# Reshaping a Two-Helix Face Against a MazG-Like Domain, One Swap at a Time

The oddest residue at this site is an aspartate on the target: an acid whose closest neighbors at the interface are a lysine and an arginine. A binder that brings acids to meet those bases must also live with the aspartate. The target is the putative MazG catalytic core domain of an NTP pyrophosphohydrolase from Enhygromyxa salina, and the binder is an 85-residue miniprotein.

Target sequence: MKEAMNMEEQHKLTELELNSIAYHDGLDRGKLEGKLEGKLEGLAEILFTILELRELPIDAATEARIRACNNPDLLKRWAARATQASETASIFD

Starting binder sequence: SEEEEMEKLIKSLRKAVEKLERLAAEDDDDEDDEEELSIIVEILIIIVEQKIEEVEKKKLKPEYVVQLKRILRRLRRIKRIIAGR

The aspartate is Asp73, beside Lys76 and Arg77. A second basic patch holds Lys35 and Lys39. Between them runs a greasier strip: Leu43, Ile46, Thr49, Ile50 and Leu53, with Ala79, Ala80 and Thr83 alongside. The binder covers this surface with helix 1, an acidic loop and helix 2.

Every structure and every binding outcome here is computed; none is measured in a laboratory. Each round starts from the template, the best design so far, and a swap is kept only if the prediction improves.

## Round 1: Ser12Glu and Ile40Met

Scored: Ser12Glu with Ile40Met. Predicted verdict: loss. The template stays as the starting design.

In the template, Ser12 on helix 1 hydrogen-bonds to the target's Glu52, while Ile40 on helix 2 makes only slight contact with Leu43 and Ile46. The new pair has no reliably modelled pose, so its contacts cannot be read. One plausible cost is the acid at position 12, which would face the acidic Glu52, but the two swaps are not separated.

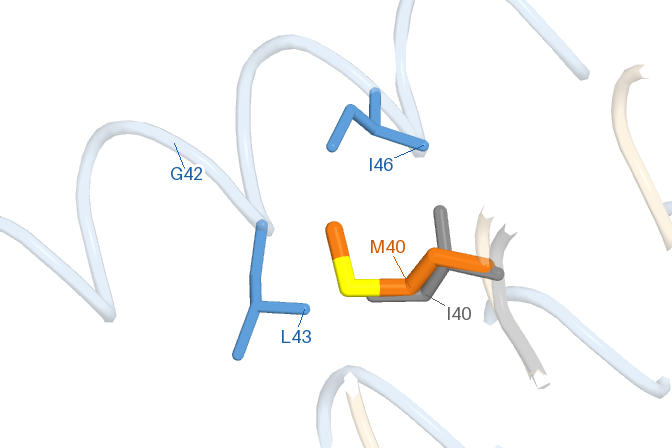
Close-up of Ile40Met, with the old side chain gray, the new one orange, and the target's Gly42, Leu43 and Ile46 blue. The close-ups each come from a single predicted structure, whose polar contacts are dashed; the text counts only contacts that most of the models share.

## Round 2: Glu36Asp and Ile47Thr

The predicted outcome of Glu36Asp with Ile47Thr is a gain in binding to the target. Both swaps enter the template.

Both positions are on helix 2. Glu36 rests against the target's Lys76 with Asp73 uncomfortably near. Asp36 keeps both neighbors and adds a salt bridge to Lys76. Ile47 touches Leu53 and Thr83; Thr47 keeps Leu53 and trades Thr83 for Arg54. Elsewhere, the binder's Lys51 gains contact with Leu53, and Lys19 loses Glu45. The new salt bridge may help, though the gain belongs to the pair and cannot be divided.

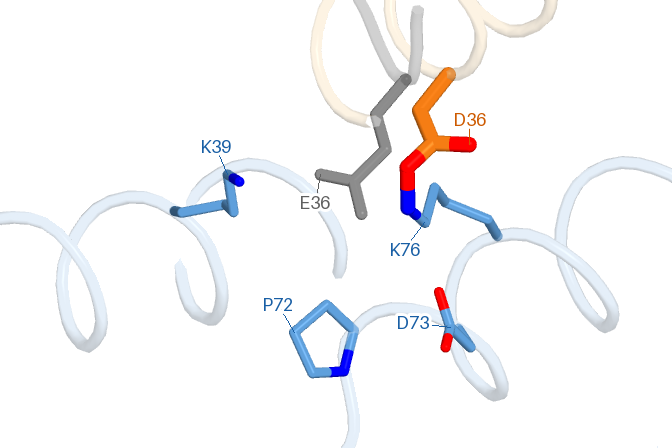
Close-up of Glu36Asp, with the target's Lys39, Pro72, Asp73 and Lys76.

## Round 3: Lys15Met

If Lys15Met is tested, the prediction is that it should come out about level with the template, which therefore stays unchanged.

Lys15 is on helix 1 and has no steady contact with the target. Met15 has none either. The swap removes a positive charge and adds a greasy side chain, but with no partner to lose or win, little change is a reasonable result.

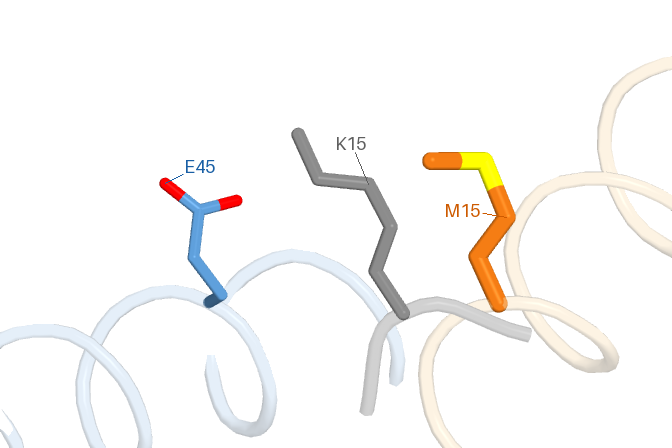
Close-up of Lys15Met, with the target's Glu45.

## Round 4: Lys19His

Next to the template, the Lys19His variant is predicted to bind the target better. His19 joins the template.

Position 19 is on helix 1. In the template, Lys19 lies against the target's Gly42 alone. His19 keeps Gly42 and also reaches Glu45. A likely reason is shape: a compact aromatic ring may settle against this spot more easily than a long, flexible lysine.

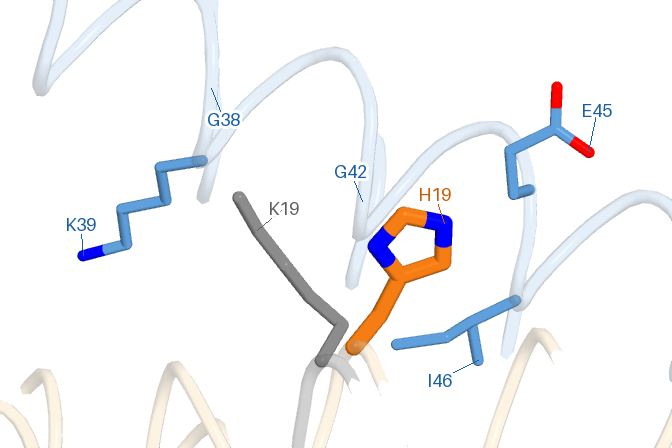
Close-up of Lys19His, with the target's Gly38, Lys39, Gly42, Glu45 and Ile46.

## Round 5: Asp28Phe

In simulations of the complex with the target, the Asp28Phe variant is predicted to bind less favorably than the template. Asp28 is retained.

Asp28 is in the loop, where it touches the target's Lys35 and forms a salt bridge with it. Phe28 has no steady target contact. The swap therefore gives up a charge pair and leaves a large greasy ring without a partner. Either could be the cost, and this variant alone does not say which.

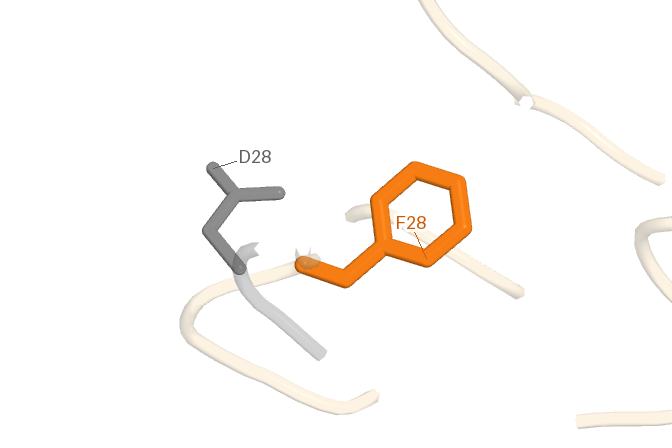
Close-up of Asp28Phe, with no target residue near enough to be drawn.

## Round 6: Leu44His

Binding was evaluated computationally for Leu44His, which hurts predicted binding by a large margin. The template keeps Leu44.

Leu44, on helix 2, lies against the target's Ile50. With His44 there is no trustworthy modelled pose, so no replacement contacts can be described. The probable problem is polarity: histidine is a poorer match than leucine for a greasy neighbor such as Ile50.

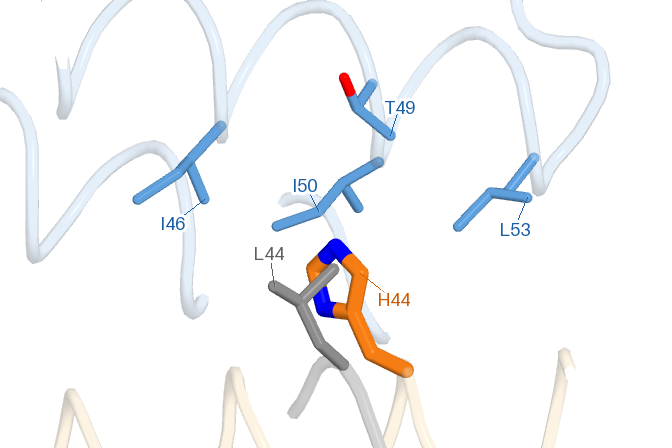
Close-up of Leu44His, with the target's Ile46, Thr49, Ile50 and Leu53.

## Round 7: Leu13Gln and Lys51Glu

Scored: Leu13Gln with Lys51Glu. Predicted verdict: a large loss. Neither swap is kept.

Leu13 on helix 1 nestles against the target's Thr49 and Leu53. Lys51 on helix 2 touches Leu53 and forms a salt bridge with Glu55. The double variant yields no dependable pose. Gln13 is more polar than leucine, and Glu51 would set an acid where a base had met Glu55. Both changes look unfavorable, but their shares of the loss are unknown.

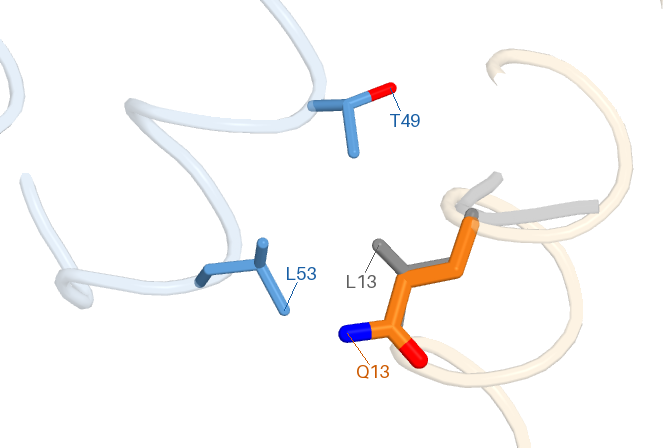
Close-up of Leu13Gln, with the target's Thr49 and Leu53.

## Round 8: Asp28Ala

The predicted outcome of Asp28Ala is no real change in binding to the target. The template keeps Asp28.

The loop residue again loses its contact and salt bridge with the target's Lys35, and Ala28 finds no steady partner. Phe28 lost the same contacts and came out worse, so the missing salt bridge alone probably does not explain that result. The bulk of phenylalanine is the likelier burden.

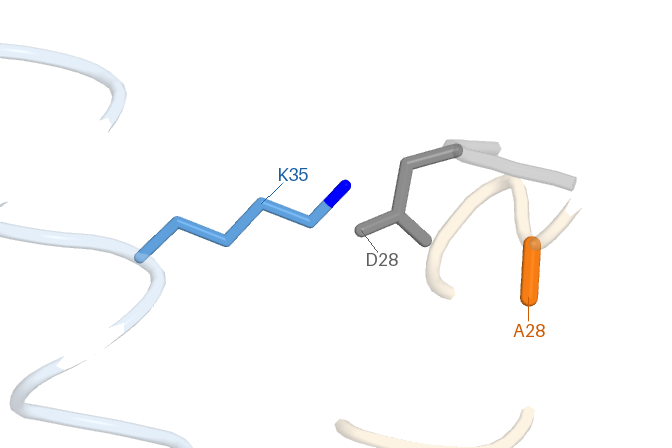
Close-up of Asp28Ala, with the target's Lys35.

## Round 9: Leu20Gly

If Leu20Gly is tested, the prediction is that it should come out behind the template, so Leu20 stays.

On helix 1, Leu20 rests against the target's Ile46; Gly20 has no steady contact. Other binder residues partly compensate: Asp33 forms a salt bridge with Lys35, Asp36 forms one with Lys39, and Ile40 meets Leu43, while Leu23 lets go of Lys39. These additions do not rescue the prediction, perhaps because glycine has no side chain to cover Ile46.

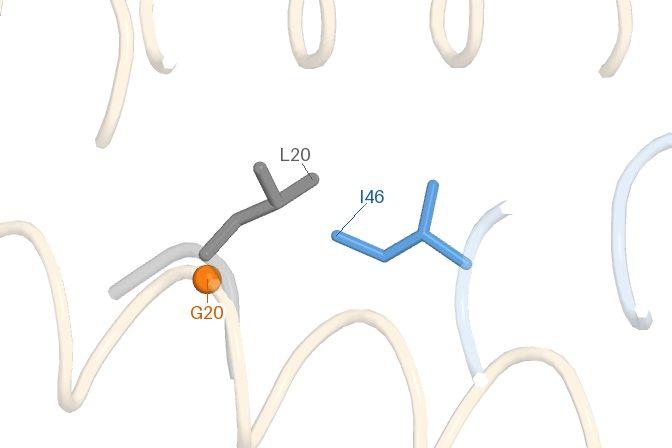
Close-up of Leu20Gly, with the target's Ile46.

## Round 10: Ser12Lys

Next to the template, the Ser12Lys variant is predicted to bind the target about equally well. Ser12 remains.

Ser12 now touches the target's Thr49, hydrogen-bonds to it through the serine's own backbone, and hydrogen-bonds to Glu52. Lys12 gives up Thr49 but forms a salt bridge with Glu52. Nearby, Leu9 loses Glu52 while Ile39 gains Ala80. The opposite charges suit each other, and that benefit may roughly offset the lost contacts.

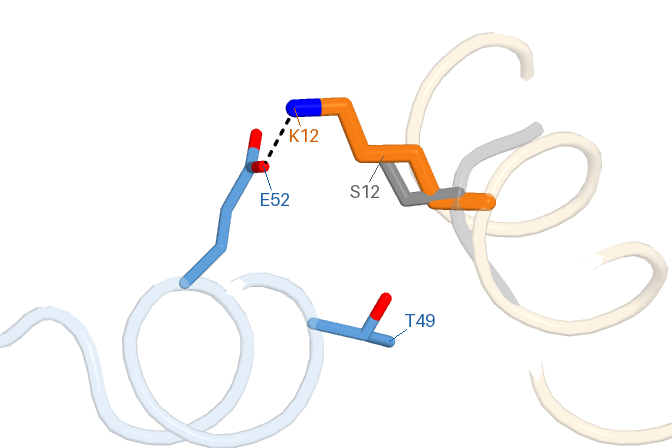
Close-up of Ser12Lys, with the target's Thr49 and Glu52.

## Round 11: Leu9His and His19Asn

In simulations of the complex with the target, the variant with Leu9His and His19Asn is predicted to bind less favorably than the template. Both swaps are dropped.

Both positions are on helix 1. His9 keeps Leu9's contacts with the target's Glu52 and Leu53. Asn19 keeps Gly42, adds a side-chain hydrogen bond to that glycine's backbone, and exchanges Glu45 for Ile46. Leu13 also loses Thr49. These mixed contacts do not clearly explain the loss, and the pair leaves its source open.

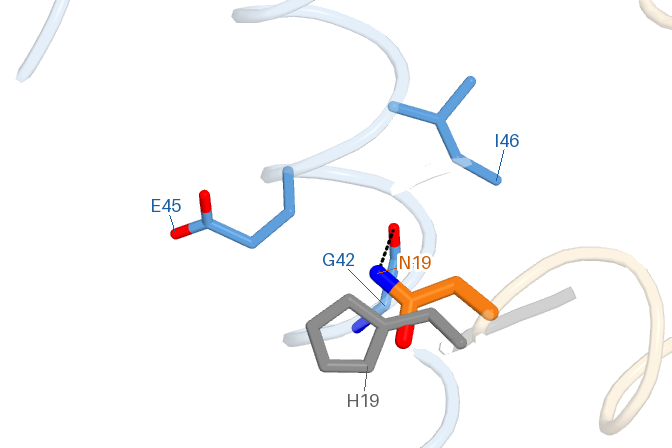
Close-up of His19Asn, with the target's Gly42, Glu45 and Ile46.

## Round 12: Leu9Asn

Binding was evaluated computationally for Leu9Asn, which neither helps nor hurts predicted binding to any real degree. Leu9 stays.

Leu9 touches the target's Glu52 and Leu53; Asn9 keeps only Leu53. A polar side chain therefore seems tolerable here, perhaps because contact with Leu53 survives. This casts some suspicion on Asn19 in the previous pair, without proving it, since His9 and Asn9 are different side chains.

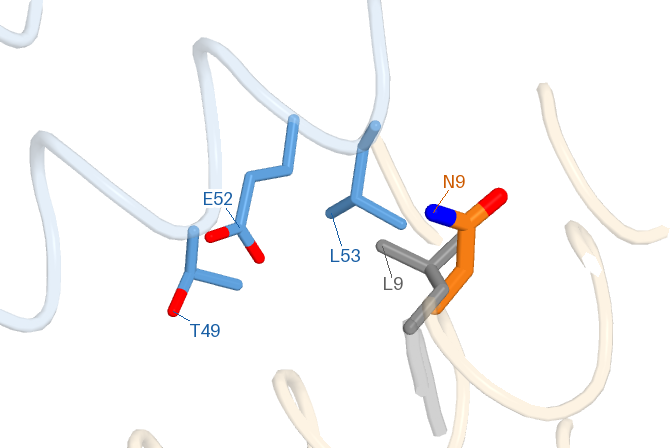
Close-up of Leu9Asn, with the target's Thr49, Glu52 and Leu53.

## Round 13: Ile43Phe

Scored: Ile43Phe. Predicted verdict: a large gain. Phe43 enters the template.

Ile43, on helix 2, contacts the target's Ala80 and Thr83. Phe43 keeps Thr83, leaves Ala80, and reaches Ile50, Leu53 and Arg54. Elsewhere, Glu26 gains a salt bridge with Lys39 and Asp36 touches Arg77, but Asp30 comes near the like-charged Asp73. Leu9 loses Glu52, and Ser12 loses its hydrogen bonds to Thr49 and Glu52. The larger aromatic side chain probably pays by covering more of the greasy strip.

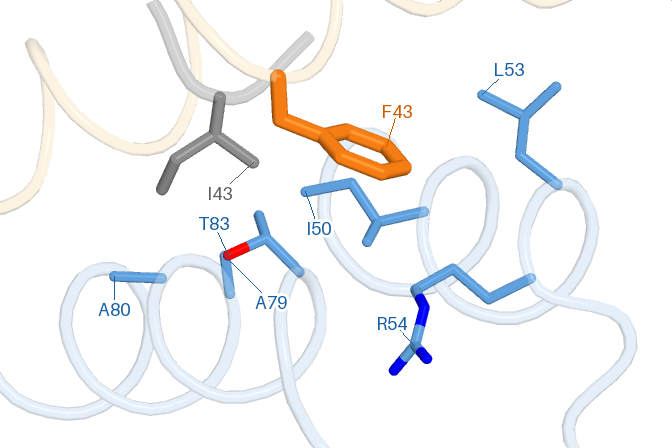
Close-up of Ile43Phe, with the target's Ile50, Leu53, Arg54, Ala79, Ala80 and Thr83.

## Round 14: Leu44Tyr

The predicted outcome of Leu44Tyr is no real change in binding to the target. The template keeps Leu44.

With Phe43 in place, Leu44 only grazes the target's Leu53. Tyr44 touches Ile46, Thr49, Ile50 and Leu53, and its side chain hydrogen-bonds to the backbone of Ile46. Ile40 loses Ile50 in exchange. The contacts look richer, yet the prediction does not improve, and they do not show why.

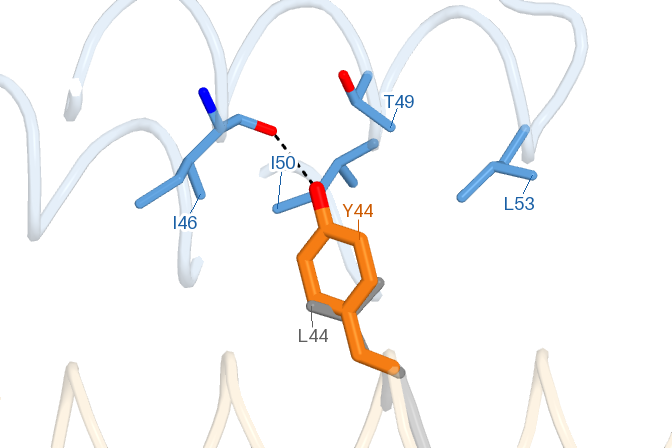
Close-up of Leu44Tyr, with the target's Ile46, Thr49, Ile50 and Leu53.

## Round 15: Asp28Val and Asp33Gln

If Asp28Val with Asp33Gln is tested, the prediction is that it should come out about level with the template. Both aspartates stay.

In the loop, Asp28 now brushes the target's Lys76, and Val28 has no steady contact. On helix 2, Asp33 forms a salt bridge with Lys76 while sitting near Asp73; Gln33 touches only Asp73. Asp30 also moves out of Asp73's reach. Losing an attraction and easing some repulsion may roughly cancel.

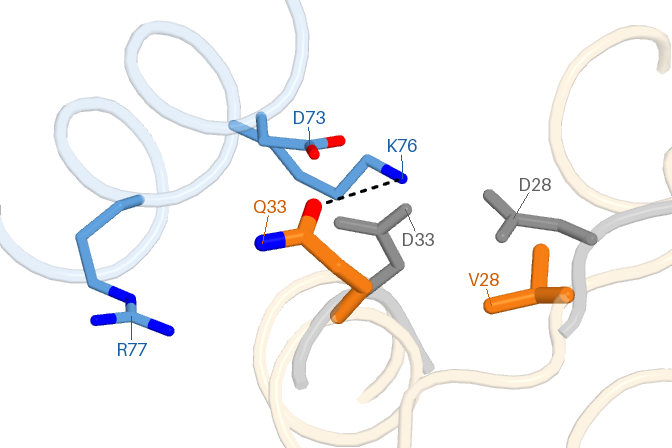
Close-up of Asp28Val and Asp33Gln, with the target's Asp73, Lys76 and Arg77.

## Round 16: Asp32Glu

Next to the template, the Asp32Glu variant is predicted to bind the target about equally well. Asp32 stays.

Asp32, at the start of helix 2, makes slight contact with the target's Arg77. Glu32 makes fuller contact and forms a salt bridge. Asp36 already offers Arg77 an acidic partner, so a second one may add little.

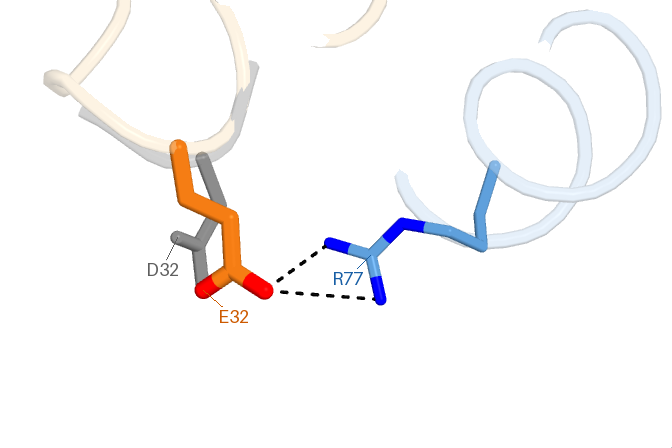
Close-up of Asp32Glu, with the target's Arg77.

## The Final Template

The best design is the one from Round 13, carrying Lys19His, Glu36Asp, Ile43Phe and Ile47Thr. It is predicted to bind far better than the starting design.

Final binder sequence: SEEEEMEKLIKSLRKAVEHLERLAAEDDDDEDDEEDLSIIVEFLIITVEQKIEEVEKKKLKPEYVVQLKRILRRLRRIKRIIAGR

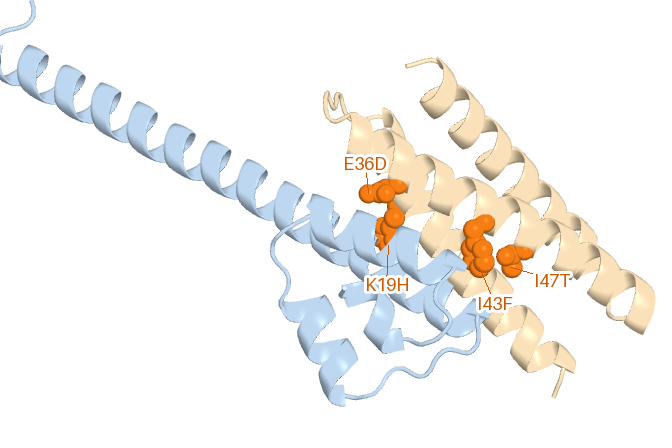
The whole final complex, with the target pale blue, the binder pale orange, and the side chains that differ from the start as orange spheres.

## What This Target Wants from a Binder

The predictions favor a greasy core facing Ile46, Ile50 and Leu53. Position 43 carries the clearest lesson: a large aromatic, phenylalanine, is favored over isoleucine. Position 44 accepts leucine or tyrosine but not histidine. Position 20 wants leucine rather than glycine. Leucine at 13 also looks worth keeping, though its only replacement was tried alongside Lys51Glu.

Around that core, charge should be matched to place. Acids at 33 and 36 can meet Lys76 and Arg77, but Asp73 is close by, so extra acids bring no assured benefit. Aspartate at 36 is favored only as part of a pair with threonine at 47. Near Glu52, position 12 takes serine or lysine; glutamate there appeared only in a losing pair.

Histidine is favored over lysine at 19, while asparagine there remains doubtful. Positions 9, 15 and 32 tolerate the single swaps tried. In the loop, position 28 can lose its charge, but the predictions advise against phenylalanine.